# Nanobody mutants against ribonuclease VapC

Target, bacterial ribonuclease VapC: MTSGLLDTSVVIDWHDPAVVAALPDEMAISAITAAELAAGPLLATTPIEAAKRQARLQEVESRLEPIPFDGAAVRSYGLIVAAVVREGRNPRSRFANLLIAATAHANRLDLYSRNTEDFSGLQTLIRVVAV

Starting nanobody, numbered sequentially along the chain: EVKLVESGGGLVQPGGSLRLSCAASGFTGPISFMAWYRQTPGKQRDLVADISKGGITFYGDSVKGRFTISRDNTKNTVYLQMNSLKPEDTAVYYCTATQTGGSKHFIGKPSWGQGTQVTVSS

A model of the two together, with the target as the first chain:
Amino acid sequence: MTSGLLDTSVVIDWHDPAVVAALPDEMAISAITAAELAAGPLLATTPIEAAKRQARLQEVESRLEPIPFDGAAVRSYGLIVAAVVREGRNPRSRFANLLIAATAHANRLDLYSRNTEDFSGLQTLIRVVAV
Amino acid sequence: EVKLVESGGGLVQPGGSLRLSCAASGFTGPISFMAWYRQTPGKQRDLVADISKGGITFYGDSVKGRFTISRDNTKNTVYLQMNSLKPEDTAVYYCTATQTGGSKHFIGKPSWGQGTQVTVSS
């Protein structure tokens, strides 16, 4: 049985049969992903898109409780940032993604993403699974 | 093997009614949520309605007041009563079921049925 943390890109598309085929047997989201989903309806530029984002938010909220960003995740974030800096990259440019990665690291979860390049340089700390 | 089997689709005139059913089998544990989605060609699947095992429901804005979701937990079956049907409701309707996960932070990945066609036209 596989367990994984989904980033926001996977959650947005999890109704796509190709995405479903790549999902772990059980799945969770971070508090950061939950926050991004909560902002989505407010940032939509059309009423049709806002309604779709609102439906996605309610679907997620009704189905699971996000993993909180706690003290263990704070400590994992330090390791994540160190790895990004070692690669010569600016951690601020990927702030939300690094918080999601820290959540995955602290909870010993593989990270599922449709945008694995956003997590480049972190392979010694977390396993990133392409969806 | 997990199976979800939809039935009840068909052709109906505007203003008519249909009742969809979806029977779930092959799950190893409790089904947390069952839902109906619909899809028109070239578009993403949209949530129509969902229902928890405790009976808590949610409806998409376009179907509120016209559609009713219900479930029979003893048969692992979800129903969608569709009234006052409009041409815009024409779509393939998909049933889903999601098993409980190992903790409050986890859910099983969703299982999907093959879909049933609903066509609303004169």

Nothing was measured at the bench, so every structure and outcome here was a computational prediction.

1. F106L was made in the starting design, the current lead at the outset. In the binder's CDR3 loop, Phe106 lay against target Glu26, Met27, Ala28 and Leu109. Predicted binding was about the same, and the replacement was not kept. Leucine reached only Glu26 and Met27, and a backbone hydrogen bond between binder Lys104 and target Glu65 disappeared, suggesting that the lost contacts were dispensable here.

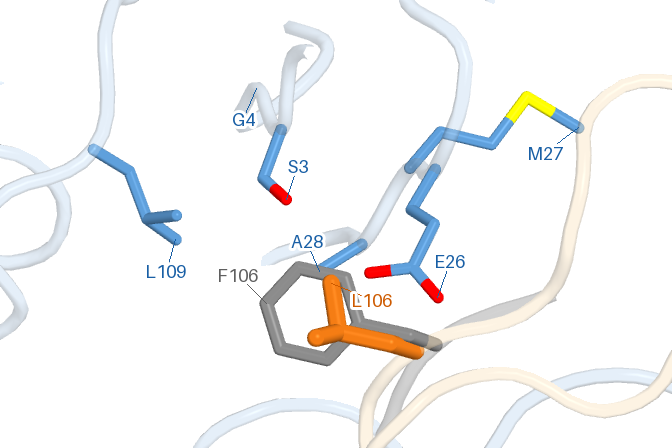
F106L near target Glu26, Met27, Ala28 and Leu109, with the old side chain gray, the new one orange and the target's residues blue. Here and below, any dashes link polar atoms that lie close in one sampled model; the description keeps to bonds found in a majority of the models.

2. F106Y added a hydroxyl to the same ring, beside target Glu26, Met27, Ala28 and Leu109. Predicted binding was essentially unchanged, and Phe106 stayed. Tyrosine touched the same residues, and its hydroxyl apparently added nothing useful.

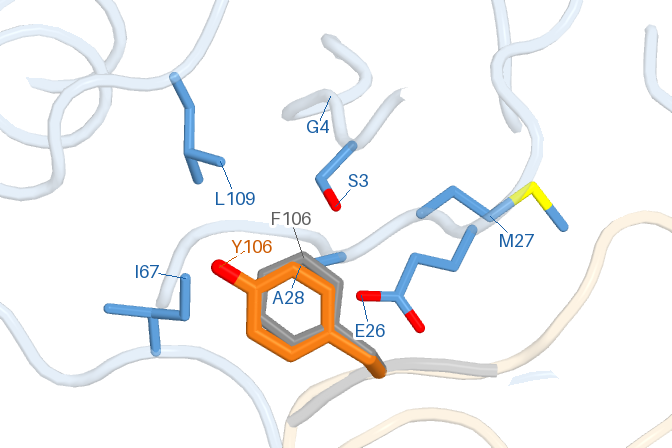
F106Y beside target Glu26, Met27, Ala28, Ile67 and Leu109.

3. I107P replaced a CDR3 isoleucine that packed against target Met27, Arg63 and Leu64 and shared a backbone hydrogen bond with Met27. The replacement was predicted to destabilize the complex severely and was dropped. The mutant could not be placed reliably on the target. Proline lacks an amide hydrogen and restricts the backbone, so it may have prevented pairing with the target's strand.

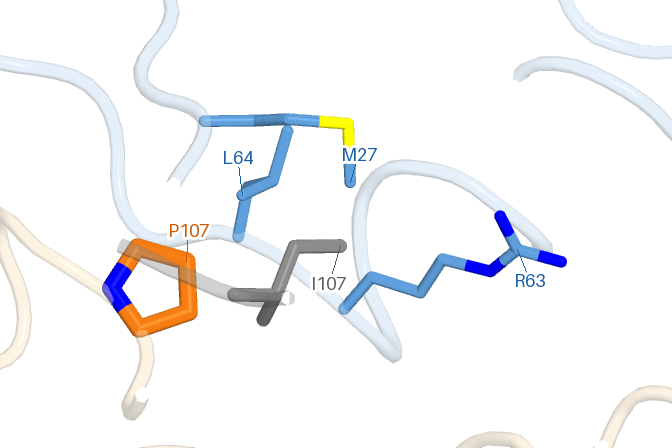
I107P with target Met27, Arg63 and Leu64.

4. H105I changed a CDR3 histidine that hydrogen-bonded to the backbone of target Glu65 and Pro66 and rested against Glu65 and Ile67. Predicted binding was weaker, so His105 stayed. Isoleucine preserved the packing, but its hydrocarbon side chain could not form those bonds. Binder Gly102 also lost its backbone hydrogen bond to target Glu26, and binder Lys104 its salt bridge to target Glu65. Packing alone was probably insufficient here.

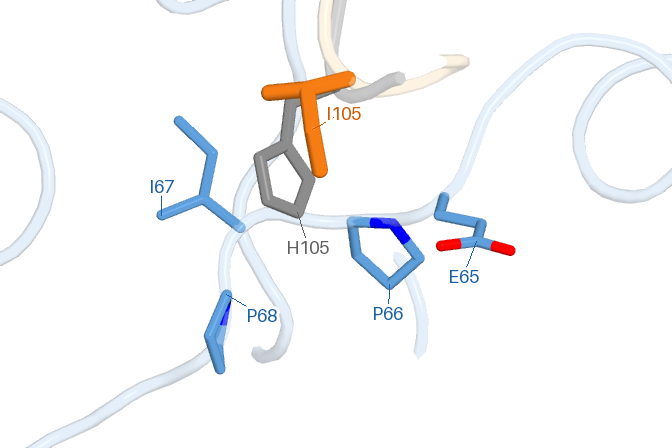
H105I alongside target Glu65, Pro66, Ile67 and Pro68.

5. I107D put a short, acidic side chain where isoleucine had touched target Met27, Arg63 and Leu64. This was predicted to destabilize the complex and was not kept. Aspartate retained the backbone bond and formed a salt bridge with Arg63, but no longer packed against Met27 or Leu64. The new charge pair apparently did not repay the lost hydrophobic contact.

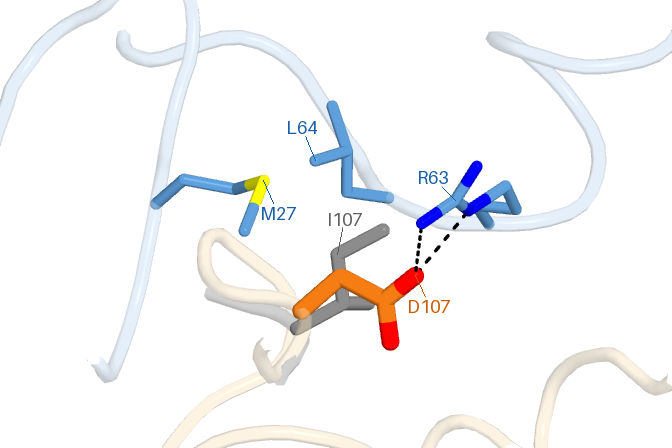
I107D among target Met27, Arg63 and Leu64.

6. T98Q lengthened a CDR3 residue that had only grazed target Arg63. Predicted binding was stronger, and this mutant became the current lead. Gln98 hydrogen-bonded to Arg63, while binder Pro110 gained packing against target Met27. The longer side chain probably brought its amide oxygen within reach of the arginine, a good hydrogen-bond donor.

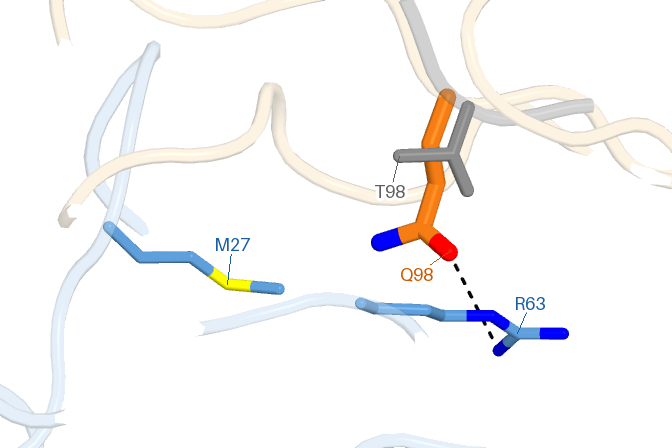
T98Q with target Met27 and Arg63.

7. F58V, made on the T98Q background, removed a CDR2 ring that leaned on target Gln58. The replacement was predicted to stabilize the complex, and the current lead now carried both T98Q and F58V. Val58 had no lasting contact with the target. Binder Phe33 also stopped touching target Ser62, and binder Tyr37 lost its hydrogen bond to target Glu59. These changes were all losses and did not explain the gain.

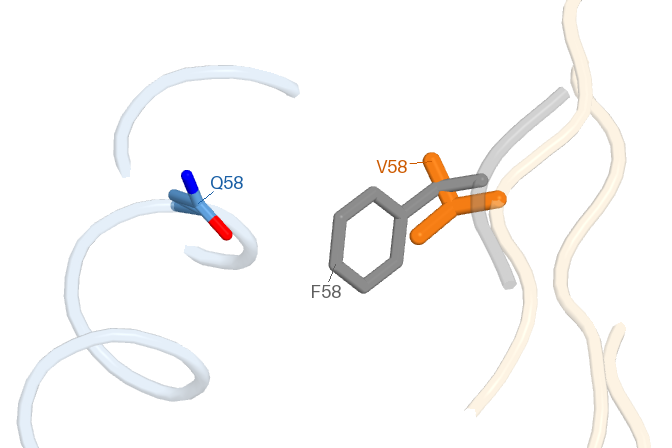
F58V next to target Gln58.

8. Q98E swapped the binder amide that hydrogen-bonded to target Arg63 for a carboxylate of similar shape. Predicted binding was much weaker, and Gln98 was retained. Glu98 packed against Arg63 and formed a salt bridge with it, but also sat close to target Glu59. Repulsion between the two acids likely outweighed the bridge, whereas neutral glutamine could engage the arginine without that penalty.

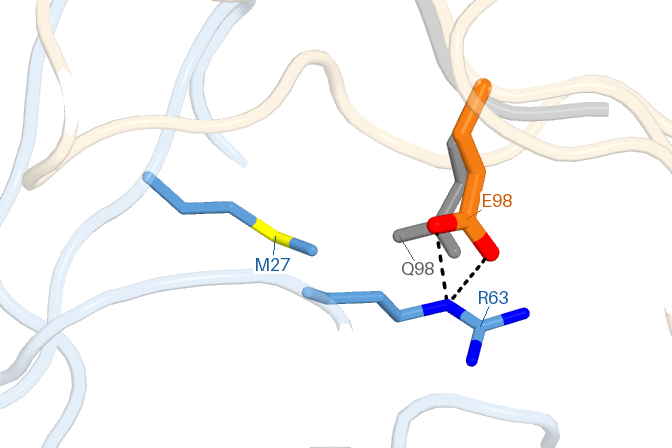
Q98E near target Met27 and Arg63.

9. G108K gave a long, basic side chain to a CDR3 glycine that just brushed target Asp25, Glu26 and Met27. The mutant had weaker predicted binding and was set aside. Lysine made equally faint contact, with no salt bridge to either acid. Binder Phe33 and Tyr37 regained their earlier contacts, but binder Gly102 lost its bond to target Glu26 and binder Pro110 its packing on target Met27. The loop may have needed glycine's flexibility to seat itself.

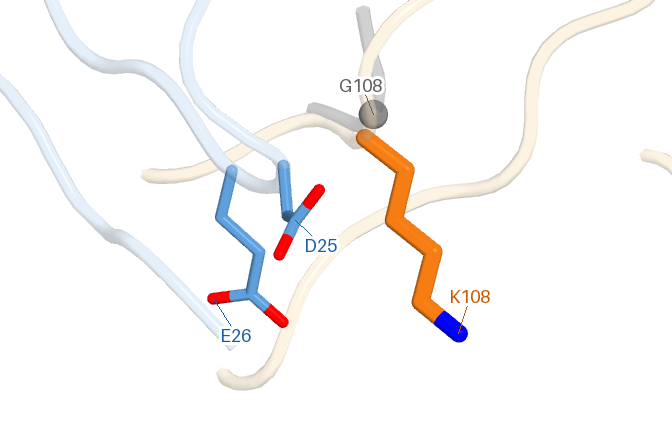
G108K beside target Asp25 and Glu26.

10. I56V trimmed a CDR2 residue that had no consistent contact with the target. It made no appreciable difference to predicted binding, and the current lead stood. Valine also stayed out of the interface, which probably explained the tolerance.

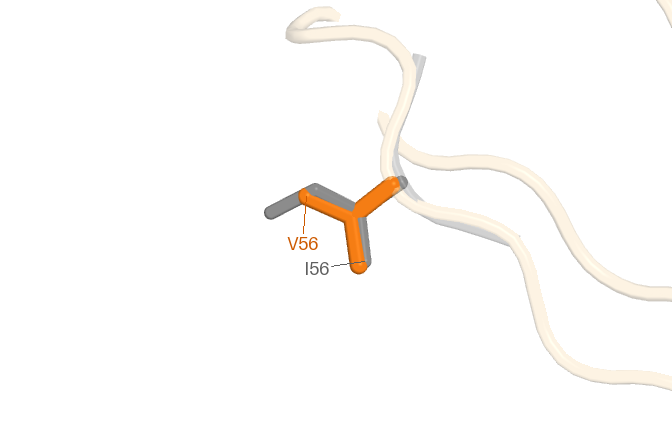
I56V, with no target residue near enough to be drawn.

11. F106W enlarged the CDR3 ring that lay against target Glu26, Met27, Ala28 and Leu109. Tryptophan was predicted to destabilize the complex and was not adopted. It kept those contacts and added target Ser3 and Gly4, so the contacts alone did not explain the result. Since leucine and tyrosine had been tolerated, the double ring may have been too bulky.

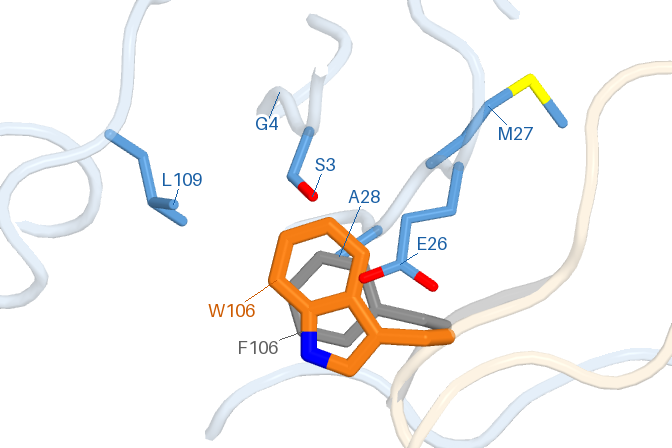
F106W with target Ser3, Gly4, Glu26, Met27, Ala28 and Leu109.

12. P110K replaced the CDR3 proline resting on target Met27. Predicted binding held roughly level, and Pro110 stayed. Lysine hydrogen-bonded to target His15 and formed a salt bridge with target Glu59, and binder Gln44 met target Lys52. However, the new positive charge lay near target Arg63, the Met27 contact was gone, and binder Tyr37 lost its hydrogen bond to His15. Gains and losses plausibly cancelled.

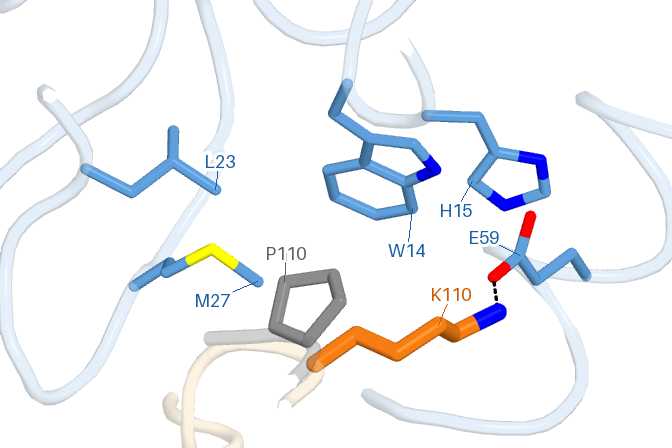
P110K among target Trp14, His15, Leu23, Met27 and Glu59.

13. F33Y added a hydroxyl to the CDR1 ring packed against target Arg63. Predicted binding came out weaker, leaving the current lead in place. Tyr33 kept the packing and hydrogen-bonded to Arg63, and binder Gln98 also packed against it, but the salt bridge from binder Asp50 to that arginine was lost. The hydroxyl may have displaced a more valuable partner.

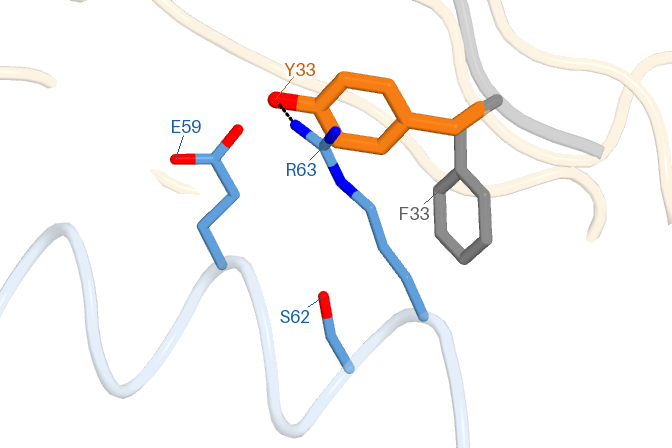
F33Y near target Glu59, Ser62 and Arg63.

14. G101R placed arginine at a CDR3 glycine that scarcely touched target Glu26. It was predicted to destabilize the complex greatly and was discarded. Arg101 packed against Glu26 without forming a salt bridge. Binder Gly102 lost its backbone bond to Glu26, and binder Pro110 came away from target Met27, suggesting that the side chain had shifted the loop.

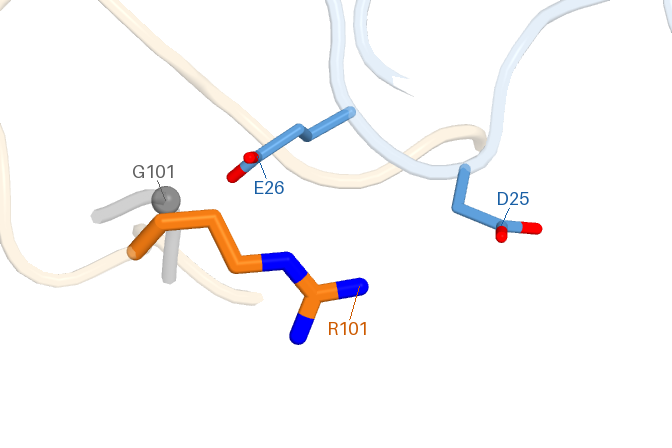
G101R beside target Asp25 and Glu26.

15. I107W put a large aromatic group in place of the isoleucine lying against target Met27, Arg63 and Leu64. Predicted binding was far weaker, so Ile107 remained. Tryptophan kept those contacts and the backbone bond and also reached target Trp14, but binder Pro110 lost its packing on Met27. The site probably could not hold so much bulk without disturbing its surroundings.

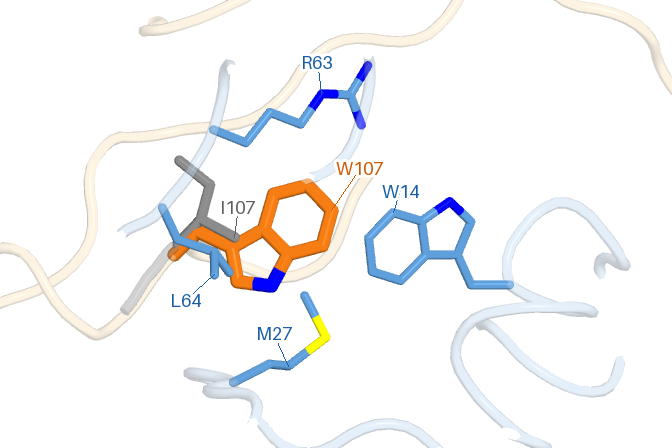
I107W with target Trp14, Met27, Arg63 and Leu64.

16. I107E exchanged the same isoleucine, in contact with target Met27, Arg63 and Leu64, for glutamate. The mutant was dropped, its predicted binding being much weaker. Glu107 held the backbone bond to Met27 but packed only against Leu64 and made no salt bridge to Arg63. Binder Lys104 lost its backbone bond to target Glu65, and gains elsewhere, including a bond from binder Lys109 to target Leu23, did not compensate. As with aspartate, a charge seemed ill suited to this largely hydrophobic site.

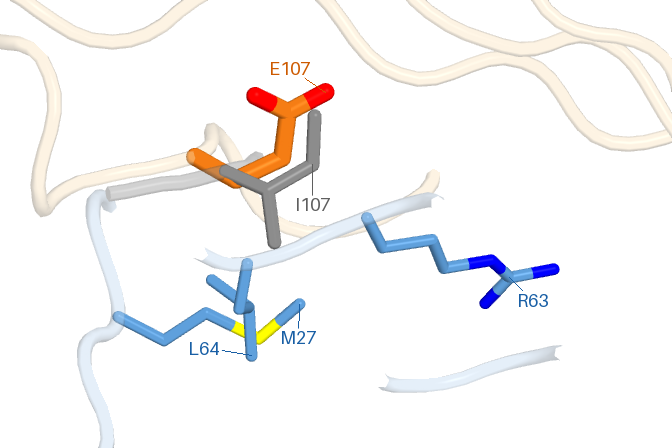
I107E among target Met27, Arg63 and Leu64.

17. G101H introduced a ring at the CDR3 glycine that lightly touched target Glu26. The replacement was predicted to destabilize the complex sharply and was not kept. Histidine hardly engaged Glu26, binder Gly102 again lost its bond to that residue, and binder Lys109 stopped packing against target Asp25. Together with G101R, this suggested that the loop relied on glycine's small size or backbone freedom.

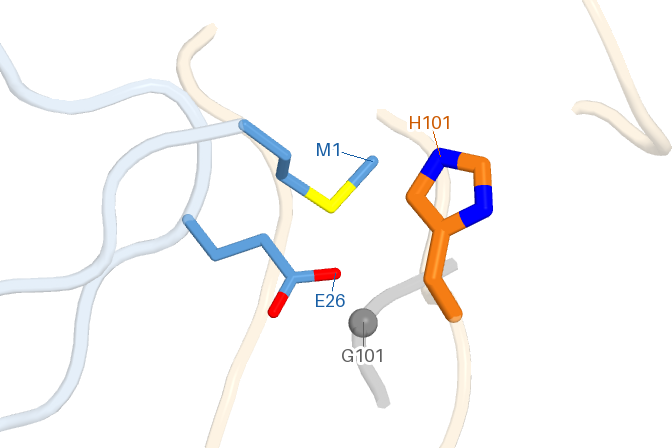
G101H near target Met1 and Glu26.

The best design overall carried T98Q and F58V, and its predicted binding was much stronger than that of the start, with a confidently modelled interface.

Final nanobody: EVKLVESGGGLVQPGGSLRLSCAASGFTGPISFMAWYRQTPGKQRDLVADISKGGITVYGDSVKGRFTISRDNTKNTVYLQMNSLKPEDTAVYYCTAQQTGGSKHFIGKPSWGQGTQVTVSS

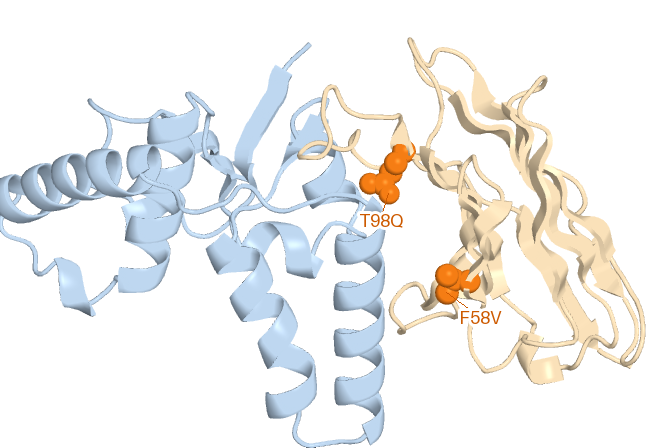
The final complex, with the target pale blue, the binder pale orange and the side chains of binder Val58 and Gln98 as orange spheres.

The predictions favored a binder whose CDR3 paired backbone to backbone with the target, through Ile107 to target Met27, Lys109 to target Asp25 and Lys104 to target Glu65. At binder position 107 they preferred a medium-sized hydrophobic residue with a free backbone amide over proline, acids or tryptophan. Position 105 did better with hydrogen-bonding histidine than with isoleucine, and position 106 accepted leucine, phenylalanine or tyrosine but disfavored tryptophan. Glycine was preferred at 101 and 108, although only large alternatives were tried, and every mutant that lost the bond from binder Gly102 to target Glu26 had weaker predicted binding.

Around target Arg63, the favored arrangement combined packing from binder Phe33, a salt bridge from Asp50 and a neutral hydrogen bond from Gln98. The framework's Tyr37 and Trp112 lay against target His15, and valine was favored over phenylalanine at binder position 58 for reasons that remained unclear. The predictions argued against an acid close to target Glu59, a hydroxyl at binder position 33, and bulk that added contacts at the expense of the loop's fit.